# Substitutions in a minibinder against bacterial adenosylhomocysteine nucleosidase

The surface this minibinder covers on bacterial adenosylhomocysteine nucleosidase centres on a helix bearing two tryptophans and a tyrosine. Nearby loops add nonpolar side chains, and charged residues line the rim.

Target sequence: MTKRRETIMNIGIVTAMEAEREQVDSLLSEKEALSEGPFRFTKGMIGYNRVILMQCGIGKVNAAVGTVELIRRFQPDCLISTGVAGGIDTRLNVMDVVASRQVVYHDVWCGEGNEYGQVQNFPARFEGNETLMDCALKLKTDMKIYDGLICSGDQFITAGERLKQIKRRFPEGLAVDMESGAIAQVCYLYAVPFISFRTVSDTPEAENSWQQYTDFWKTIADRSFSVTRAFLNALPQTLSLNSI

Starting binder, 76 residues: GRLDRLEGIMRRLLHLASSLYVLRHELRKERDAGGGNAEELQRMIEVVERMIEETLEKIKIVDKMIKEEERREAAQ

Backbone model:
């Protein structure tokens, strides 16, 4: 394969929280901070690829508005939602990774004629880009990577009845977050290849999900998001991510 | 409602804890890189460690309050 040193892929990376943003920011070289409007942007490099990193804030509205601004301003070749997610499937352990084969809203209902989670006139589920998914699943790492369904919505999900209800509606659901759905929907509208690549911070078996979450951050902060670095370095140098 | 407010406080405390762990790591990394201010960085690390401990204690308190409120609502 011929390397294309003159061809640089522009990768948009969206995180919600400062802790998540800092983990990605620490991987960047040749950094330039950009502050214009309500969102924090950092340009930089990972390997041969150009990165535009943004912290969108928590929830659908923040994620949607920030993602639109990122896409319109920087025209990325692909967009990656990264950060943490709550595990909702019993196969998952803390530190496992979920790559979004599909993303669905767990808190949308548009009435008869739609599936639960479906925004009217949109697909019932948003698909992760096939090339990005393939890169994620072929990653050589000691962490376990699952491909599957991320359930996204404007609720902070802990163990209990809300989690059980989501799992009943989406038995194949692996993880929950608050941003992937909105980011995926915007990427669908703008035809930008998308993946959500999330590390599990807590699981459904925990007696206290907050303790798993805080222990997760204690652990991951000392390790530097090495699997995220590996994924970003494995992205193709060339082309054509033609599907969403 | 009171449960919604408690859950909001819990979320803020959890986000603070995550930020403090990341800050502690960055300070440890700078200290270990052999900079000339290692003693000052160590004092900063110790402040952050106390903030982590205090934050975790507040999380415990709020968790108890959330669980009590959940029981009250279930009994209605």
């Amino acid at each position: 394969m011929t390397k294309r040193r003159e061809t640089i892929m522009n990768i948009g990376i969206v995180t919600a929280m400062e802790a998540e943003r800092e983990q990605v920011d620490s991987l960047l070289s040749e950094k330039e901070a950009l502050s214009e409007g309500p969102f924090r942007f950092t340009k930089g490099m990972i390997g041969y690829n150009r990165v535009i990193l943004m912290q969108c804030g928590i929830g659908k509205v923040n994620a949607a508005v920030g993602t639109v601004e990122l896409i319109r301003r920087f025209q990325p070749d692909c967009l990656i939602s990264t950060g943490v997610a709550g595990g909702i499937d019993t196969r998952l352990n803390v530190m496992d990774v979920v790559a979004s084969r599909q993303v669905v809203y767990h808190d949308v209902w548009c009435g008869e004629g739609n599936e639960y989670g479906q925004v009217q006139n949109f697909p019932a589920r948003f698909e992760g880009n096939e090339t990005l998914m393939d890169c994620a699943l072929k990653l050589k790492t000691d962490m376990k990577i699952y491909d599957g369904l991320i359930c996204s919505g404007d609720q902070f999900i802990t163990a209990g009845e809300r989690l059980k209800q989501i799992k009943r509606r989406f038995p194949e659901g692996l993880a929950v977050d608050m941003e992937s759905g909105a980011i995926a929907q915007v990427c669908y509208l703008y035809a930008v290849p998308f993946i959500s690549f999330r590390t599990v911070s807590d699981t459904p078996e925990a007696e206290n999900s907050w303790q798993q979450y805080t222990d997760f951050w204690k652990t991951i902060a000392d390790r530097s998001f090495s699997v995220t670095r590996a994924f970003l370095n494995a992205l193709p140098q060339t082309l054509s991510l033609n599907s969403i | 409602g009171r449960l919604d407010r408690l859950e909001g406080i819990m979320r803020r405390l959890l986000h603070l804890a995550s930020s403090l762990y990341v800050l502690r790591h960055e300070l440890r990394k700078e200290r270990d890189a052999g900079g000339g201010n290692a003693e000052e960085l160590q004092r900063m690390i110790e402040v952050v460690e106390r903030m982590i401990e205090e934050t975790l204690e507040k999380i415990k308190i709020v968790d108890k309050m959330i669980k009590e409120e959940e029981r009250r609502e279930a009994a209605q």

All structures and outcomes here are computed rather than measured, with effects on binding inferred from models of the complex. Target residues are always labelled as such; all others belong to the binder. Initially, binder helix 1 runs from target F156 past target W217 to target D222, while helix 2 flanks target W210. Each round modifies the incumbent, the best design so far, and is compared with it.

## Round 1: E7F

E7F is predicted to be tolerated, with essentially unchanged affinity. On helix 1, the glutamate only grazes target R162, whereas phenylalanine rests against target R162 and W210. The added contact brings no evident benefit, so the starting design remains the incumbent.

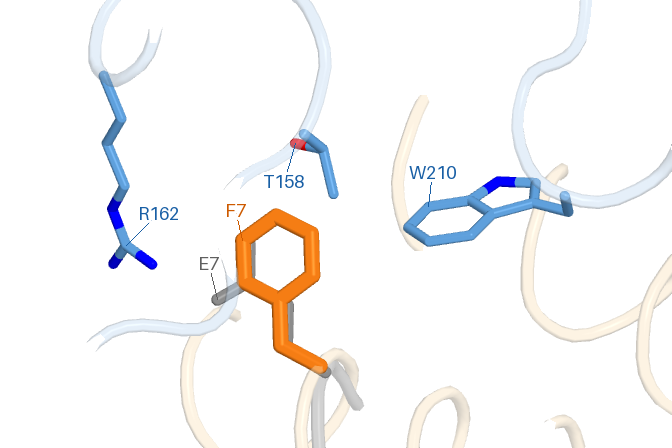
E7F, with the old side chain gray, the new one orange, and target T158, R162 and W210 blue. Dashes in these pictures mark polar contacts in a single prediction; a bond that most other predictions lack is treated as absent in the text.

## Round 2: E7Q, S19P, E26D and L56V

Predicted affinity decreases sharply, and the set is dropped. The variant cannot be placed reliably, leaving its contacts unknown. Proline may disrupt helix 1 near target A19, and valine may fall short of target T214, which L56 reaches, but neither effect is isolated.

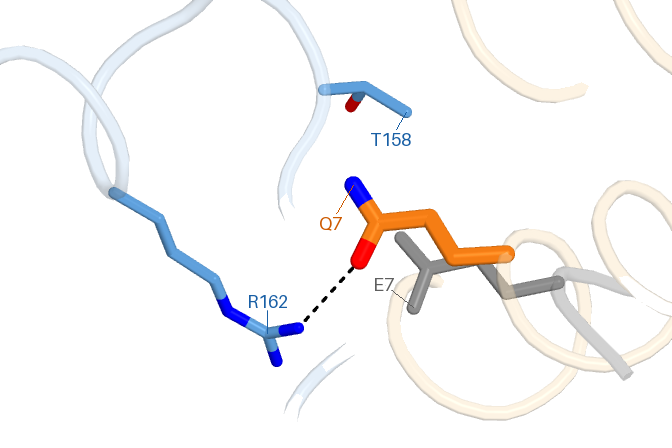
E7Q beside target T158 and R162.

## Round 3: Y21F

Y21F is predicted to bind more weakly and is not kept. The helix 1 tyrosine lies against target W217 and K218; with phenylalanine, the binding position becomes uncertain. This suggests that the hydroxyl matters, although the contacts do not show why.

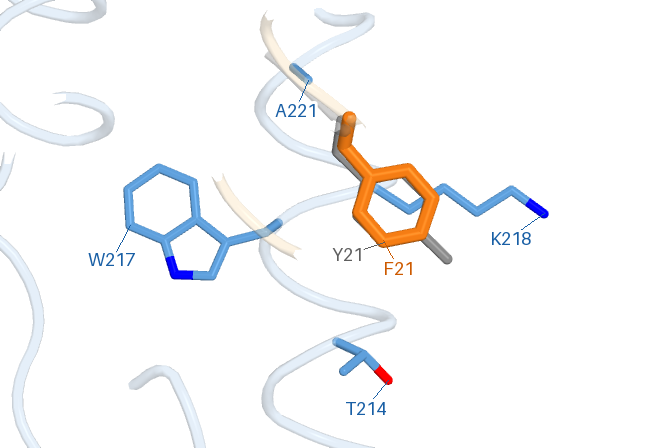
Y21F among target T214, W217, K218 and A221.

## Round 4: I59F

I59F is predicted to be severely damaging. The helix 2 isoleucine leans on target W210, while the variant yields no dependable complex. A rigid phenyl ring may be too bulky for the space beside the tryptophan. I59 stays.

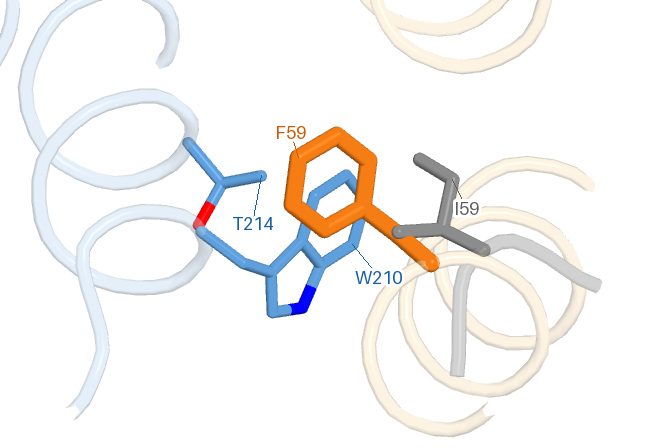
I59F beside target W210 and T214.

## Round 5: I59Q

With I59Q, predicted affinity decreases and the incumbent stands. Again the model cannot settle on a placement. A polar amide is plausibly a poor replacement for hydrocarbon against target W210, since burying it costs hydrogen bonds to water.

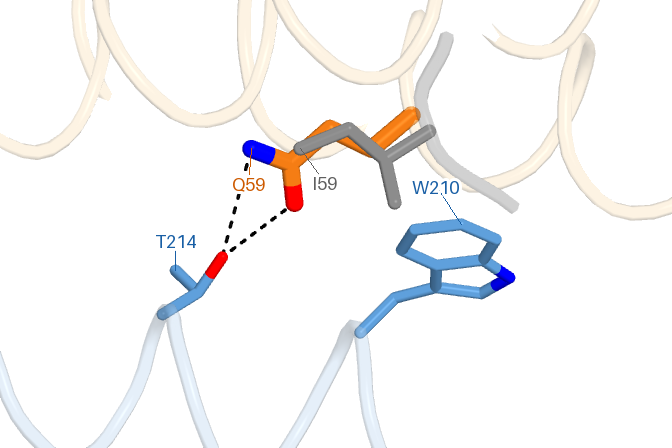
I59Q beside target W210 and T214.

## Round 6: D63Q

D63Q is predicted to bind far worse and is discarded. On helix 2, D63 both touches and hydrogen-bonds to target W210. Glutamine is longer and uncharged, which may upset that geometry, though the modelled complex is too uncertain to confirm it.

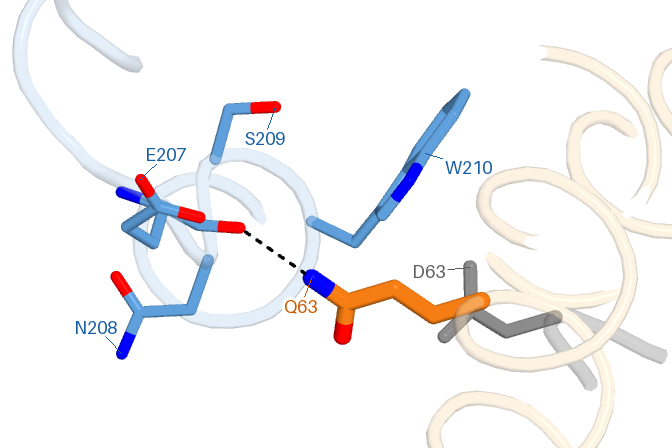
D63Q near target E207, N208, S209 and W210.

## Round 7: R11H, L14Y and E26K

These helix 1 substitutions together are predicted to bind much more tightly, giving a new incumbent. R11 has no consistent partner, but H11 nestles against target I58, F156 and M178. Y14 retains the leucine's contacts with target F156, W210 and Y213, reaches target T158, and hydrogen-bonds to the backbone of target W210.

K26 replaces a negative charge near target E22 with a positive one, probably relieving repulsion. The unchanged M10 also comes to rest on target F156. Each substitution is chemically plausible, but their contributions cannot be separated.

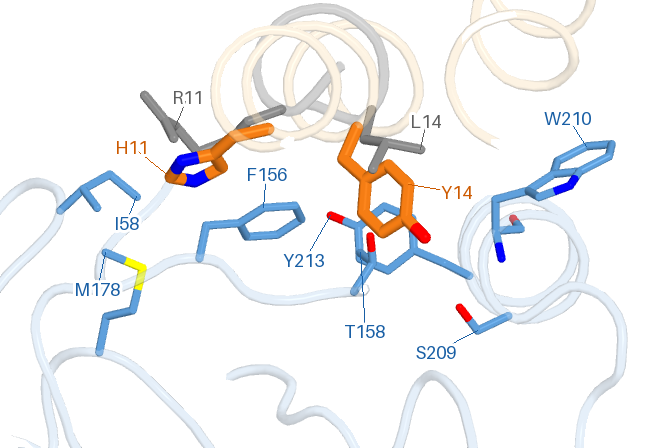
L14Y and R11H amid target I58, F156, M178, W210 and Y213.

## Round 8: M10G

M10G causes a large decrease in predicted affinity, so methionine stays. Glycine removes the side chain that meets target F156, and no reliable bound arrangement emerges. Both lost nonpolar contact and a more flexible helix 1 could contribute.

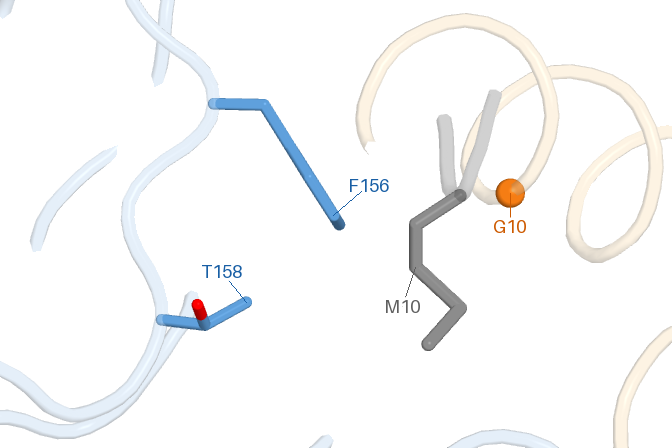
M10G beside target F156 and T158.

## Round 9: L3V, E7A and V22L

This variant is predicted to bind worse and is set aside. V3 loses the leucine's contact with target R162, and A7 gives up hydrogen bonds to target T158 and the backbone of target A159. L22 keeps target A19 and W217 but leaves target E22, as does K26; Y14 parts from target T158. Helix 1 appears to loosen at both ends.

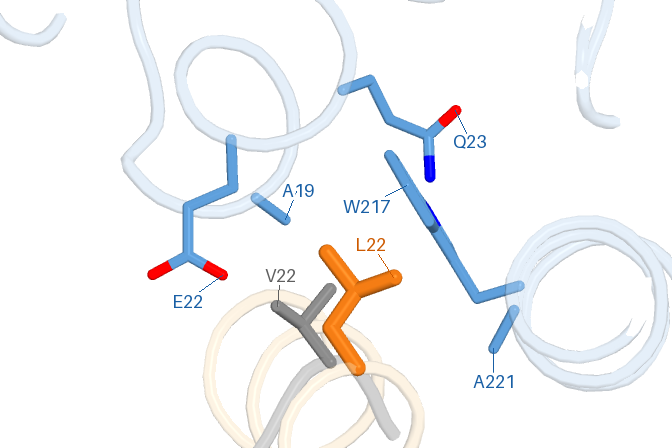
V22L near target A19, E22 and W217.

## Round 10: S18R, Y21H, R28K and K60I

The combination is predicted to be highly damaging and is rejected. In the incumbent, S18 and Y21 meet target W217, R28 forms a salt bridge with target D222, and K60 lies along target W210. The new contacts cannot be trusted. Crowding by arginine at position 18 is one possible cause.

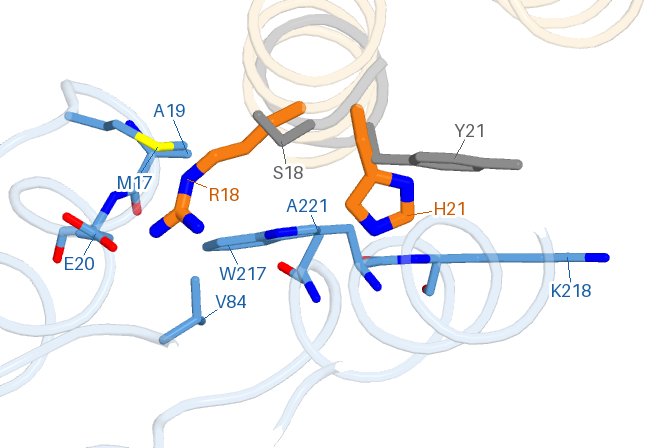
Y21H and S18R, laid onto the earlier pose, near target A19, W217 and K218.

## Round 11: I59M

I59M is predicted to be advantageous and joins the incumbent. Methionine preserves contact with target W210 and extends to target T214. Its flexible, nonpolar chain may fit where rigid phenylalanine and polar glutamine do not.

Elsewhere, S18 gains target Y213, Y14 loses target T158, and K67 trades a hydrogen bond to target N208 for a salt bridge with target E207.

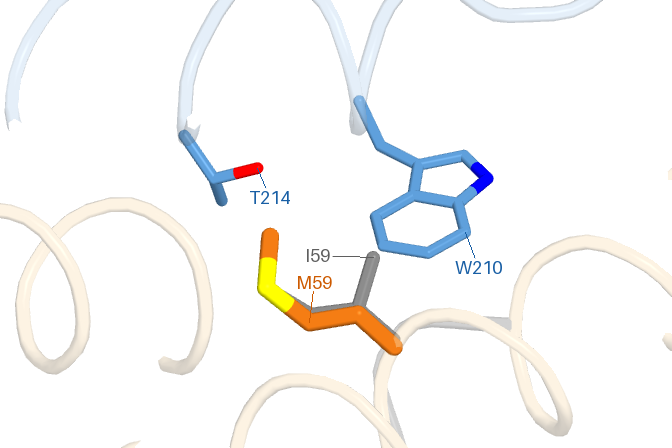
I59M beside target W210 and T214.

## Round 12: Y14R, H15P and Y21V

Predicted binding is much weaker, and the incumbent holds. R14 touches target M17 and F156 but abandons target W210 and Y213, including the backbone hydrogen bond. P15 meets target I58 instead of target M17 and may distort helix 1. V21 only skims target W217 and K218. V22, H25 and K67 also lose contacts, suggesting a broadly disturbed interface.

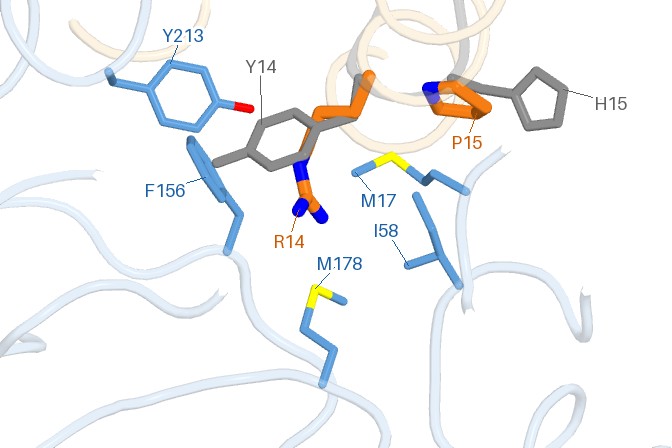
Y14R and H15P near target M17, I58 and F156, with the old binder laid onto the new pose.

## Round 13: H15V, S18A, N37D and L56K

Predicted affinity increases, and the whole set is carried forward. V15 makes lighter contact with target M17 than histidine does. A18 keeps target Y213 and W217, K56 keeps target W210 and T214, and loop position 37 still has no regular partner. These contacts do not explain the gain. Alanine favors helices and may suit its aromatic neighbours, but it is not tested alone.

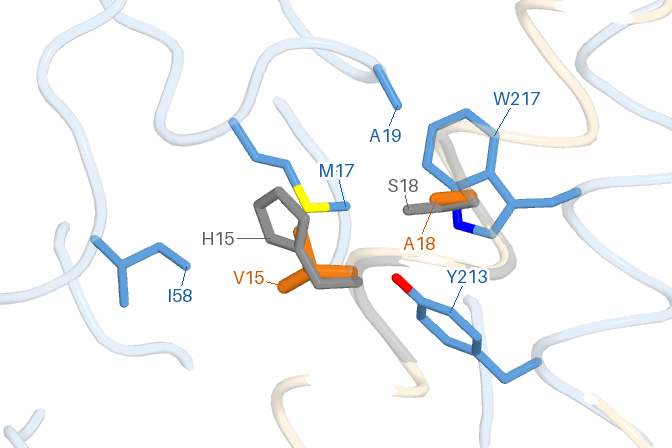
S18A and H15V near target M17, I58, Y213 and W217.

## Round 14: D4N, Y14W and K60I

These substitutions are predicted to be damaging and are not retained. N4 reduces a salt bridge with target R162 to a hydrogen bond. W14 spreads to target T158, D202 and S209 but lacks the tyrosine's bond to the backbone of target W210. I60 still meets that tryptophan, while E7 loses its bond to target T158 and K56 leaves target T214. Broader contact apparently fails to offset these losses.

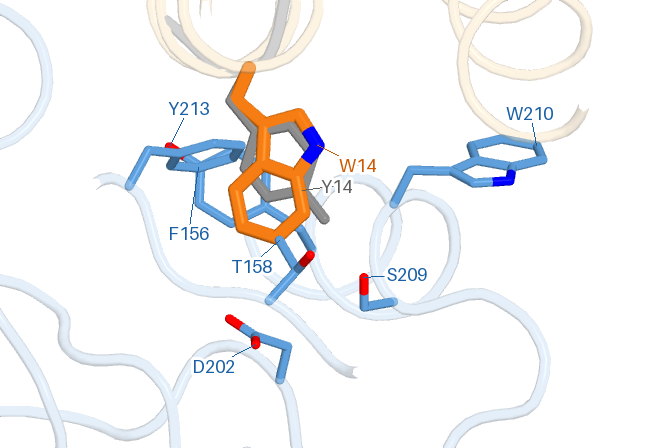
Y14W amid target F156, D202, S209, W210 and Y213.

## Round 15: M10W, A18I, H25W and M59F

Predicted affinity decreases steeply, leaving the incumbent in place. Every substitution adds bulk at an existing contact, against target F156, W217, A221 and W210 respectively, and no convincing complex results. Overcrowding is plausible and agrees with the earlier result for phenylalanine at position 59.

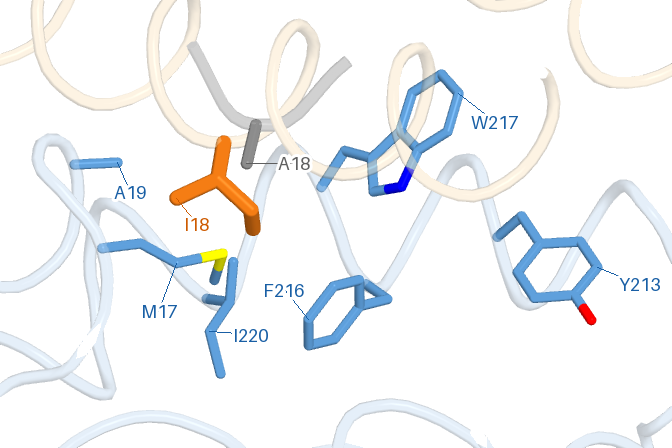
A18I near target Y213, F216 and W217.

## Round 16: M10Y, V15M, K26Q and D63Y

The variant is predicted to bind far more weakly and is dropped. Y10 adds target W210, M15 settles against target M17 and I58, and Y63 hydrogen-bonds to the backbone of target P204 and A206. However, Q26 forfeits the salt bridge with target E22, H11 leaves target I58 and M178, and the Y14 hydrogen bond moves from target W210 to target D202. The new contacts may displace more valuable ones.

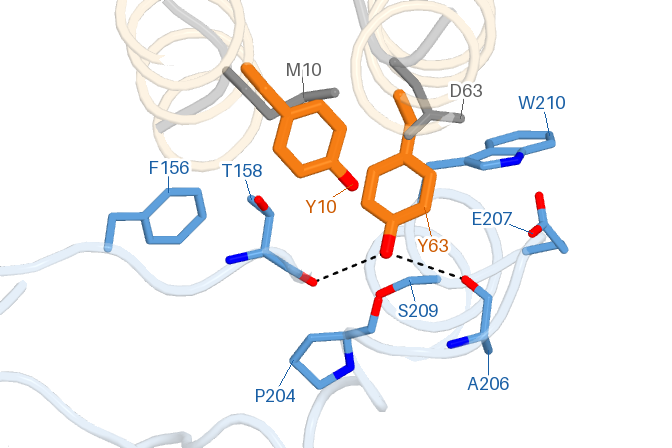
D63Y and M10Y near target F156, P204, A206 and W210.

## Round 17: A18M, H25V, M59S and E70I

Far worse binding is predicted, so nothing is kept. The binder's placement is unresolved. M18 may crowd target Y213 and W217, valine cannot reproduce the H25 side chain's hydrogen bond to the backbone of target A221, and S59 offers target W210 little nonpolar surface. The original E70 merely brushes the loop around target A159.

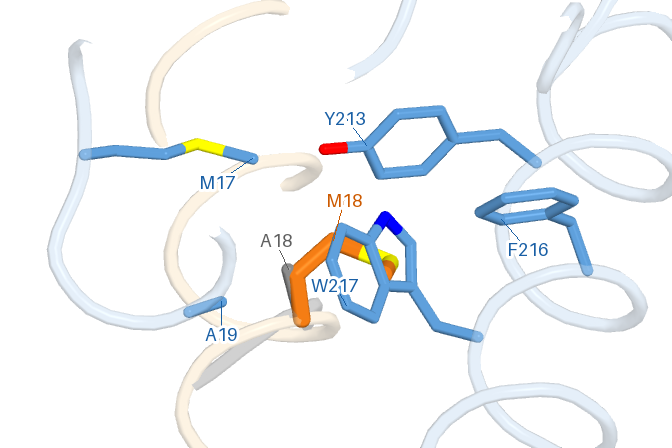
A18M, laid onto the earlier pose, near target Y213, F216 and W217.

## Round 18: E7D, Y14H, M59L and K67M

This set is predicted to be strongly damaging and is discarded. D7 keeps the salt bridge with target R162 but not the bond to target T158. H14 retains its aromatic neighbours without the backbone hydrogen bond, L59 misses target T214, and M67 loses the lysine's bond to the backbone of target E207. M10 and K56 also shed contacts, so several modest losses may be accumulating.

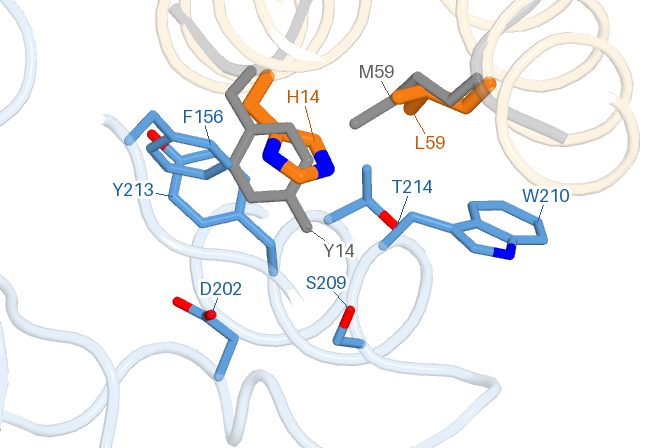
Y14H and M59L near target F156, W210, Y213 and T214.

## The resulting design

The best design overall comes from round 13 and is predicted to bind far better than the start, with a confidently modelled interface. It carries R11H, L14Y, H15V, S18A, E26K, N37D, L56K and I59M.

Final sequence: GRLDRLEGIMHRLYVLAASLYVLRHKLRKERDAGGGDAEELQRMIEVVERMIEETKEKMKIVDKMIKEEERREAAQ

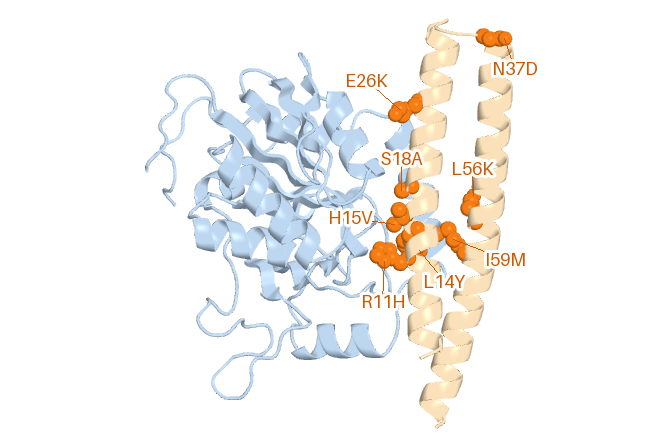
The final complex, with the target pale blue, the binder pale orange, and side chains that differ from the start as orange spheres.

## What this target wants

The predictions favor closely fitted side chains around target F156, W210, Y213 and W217. Single substitutions support methionine at positions 10 and 59, tyrosine at 21 and aspartate at 63. Grouped substitutions suggest, less directly, histidine at 11, a small residue at 18, and a tyrosine at 14 that bonds to the backbone of target W210.

At the rim, the favored design complements the target's charges: D4 and E7 face target R162, K26 faces target E22, and R28 faces target D222. H25 and K67 add hydrogen bonds to the target's backbone.

The predictions argue against glycine or proline within helix 1, bulk at position 18, phenylalanine or a polar residue at 59, and larger side chains that gain contact at the expense of established hydrogen bonds.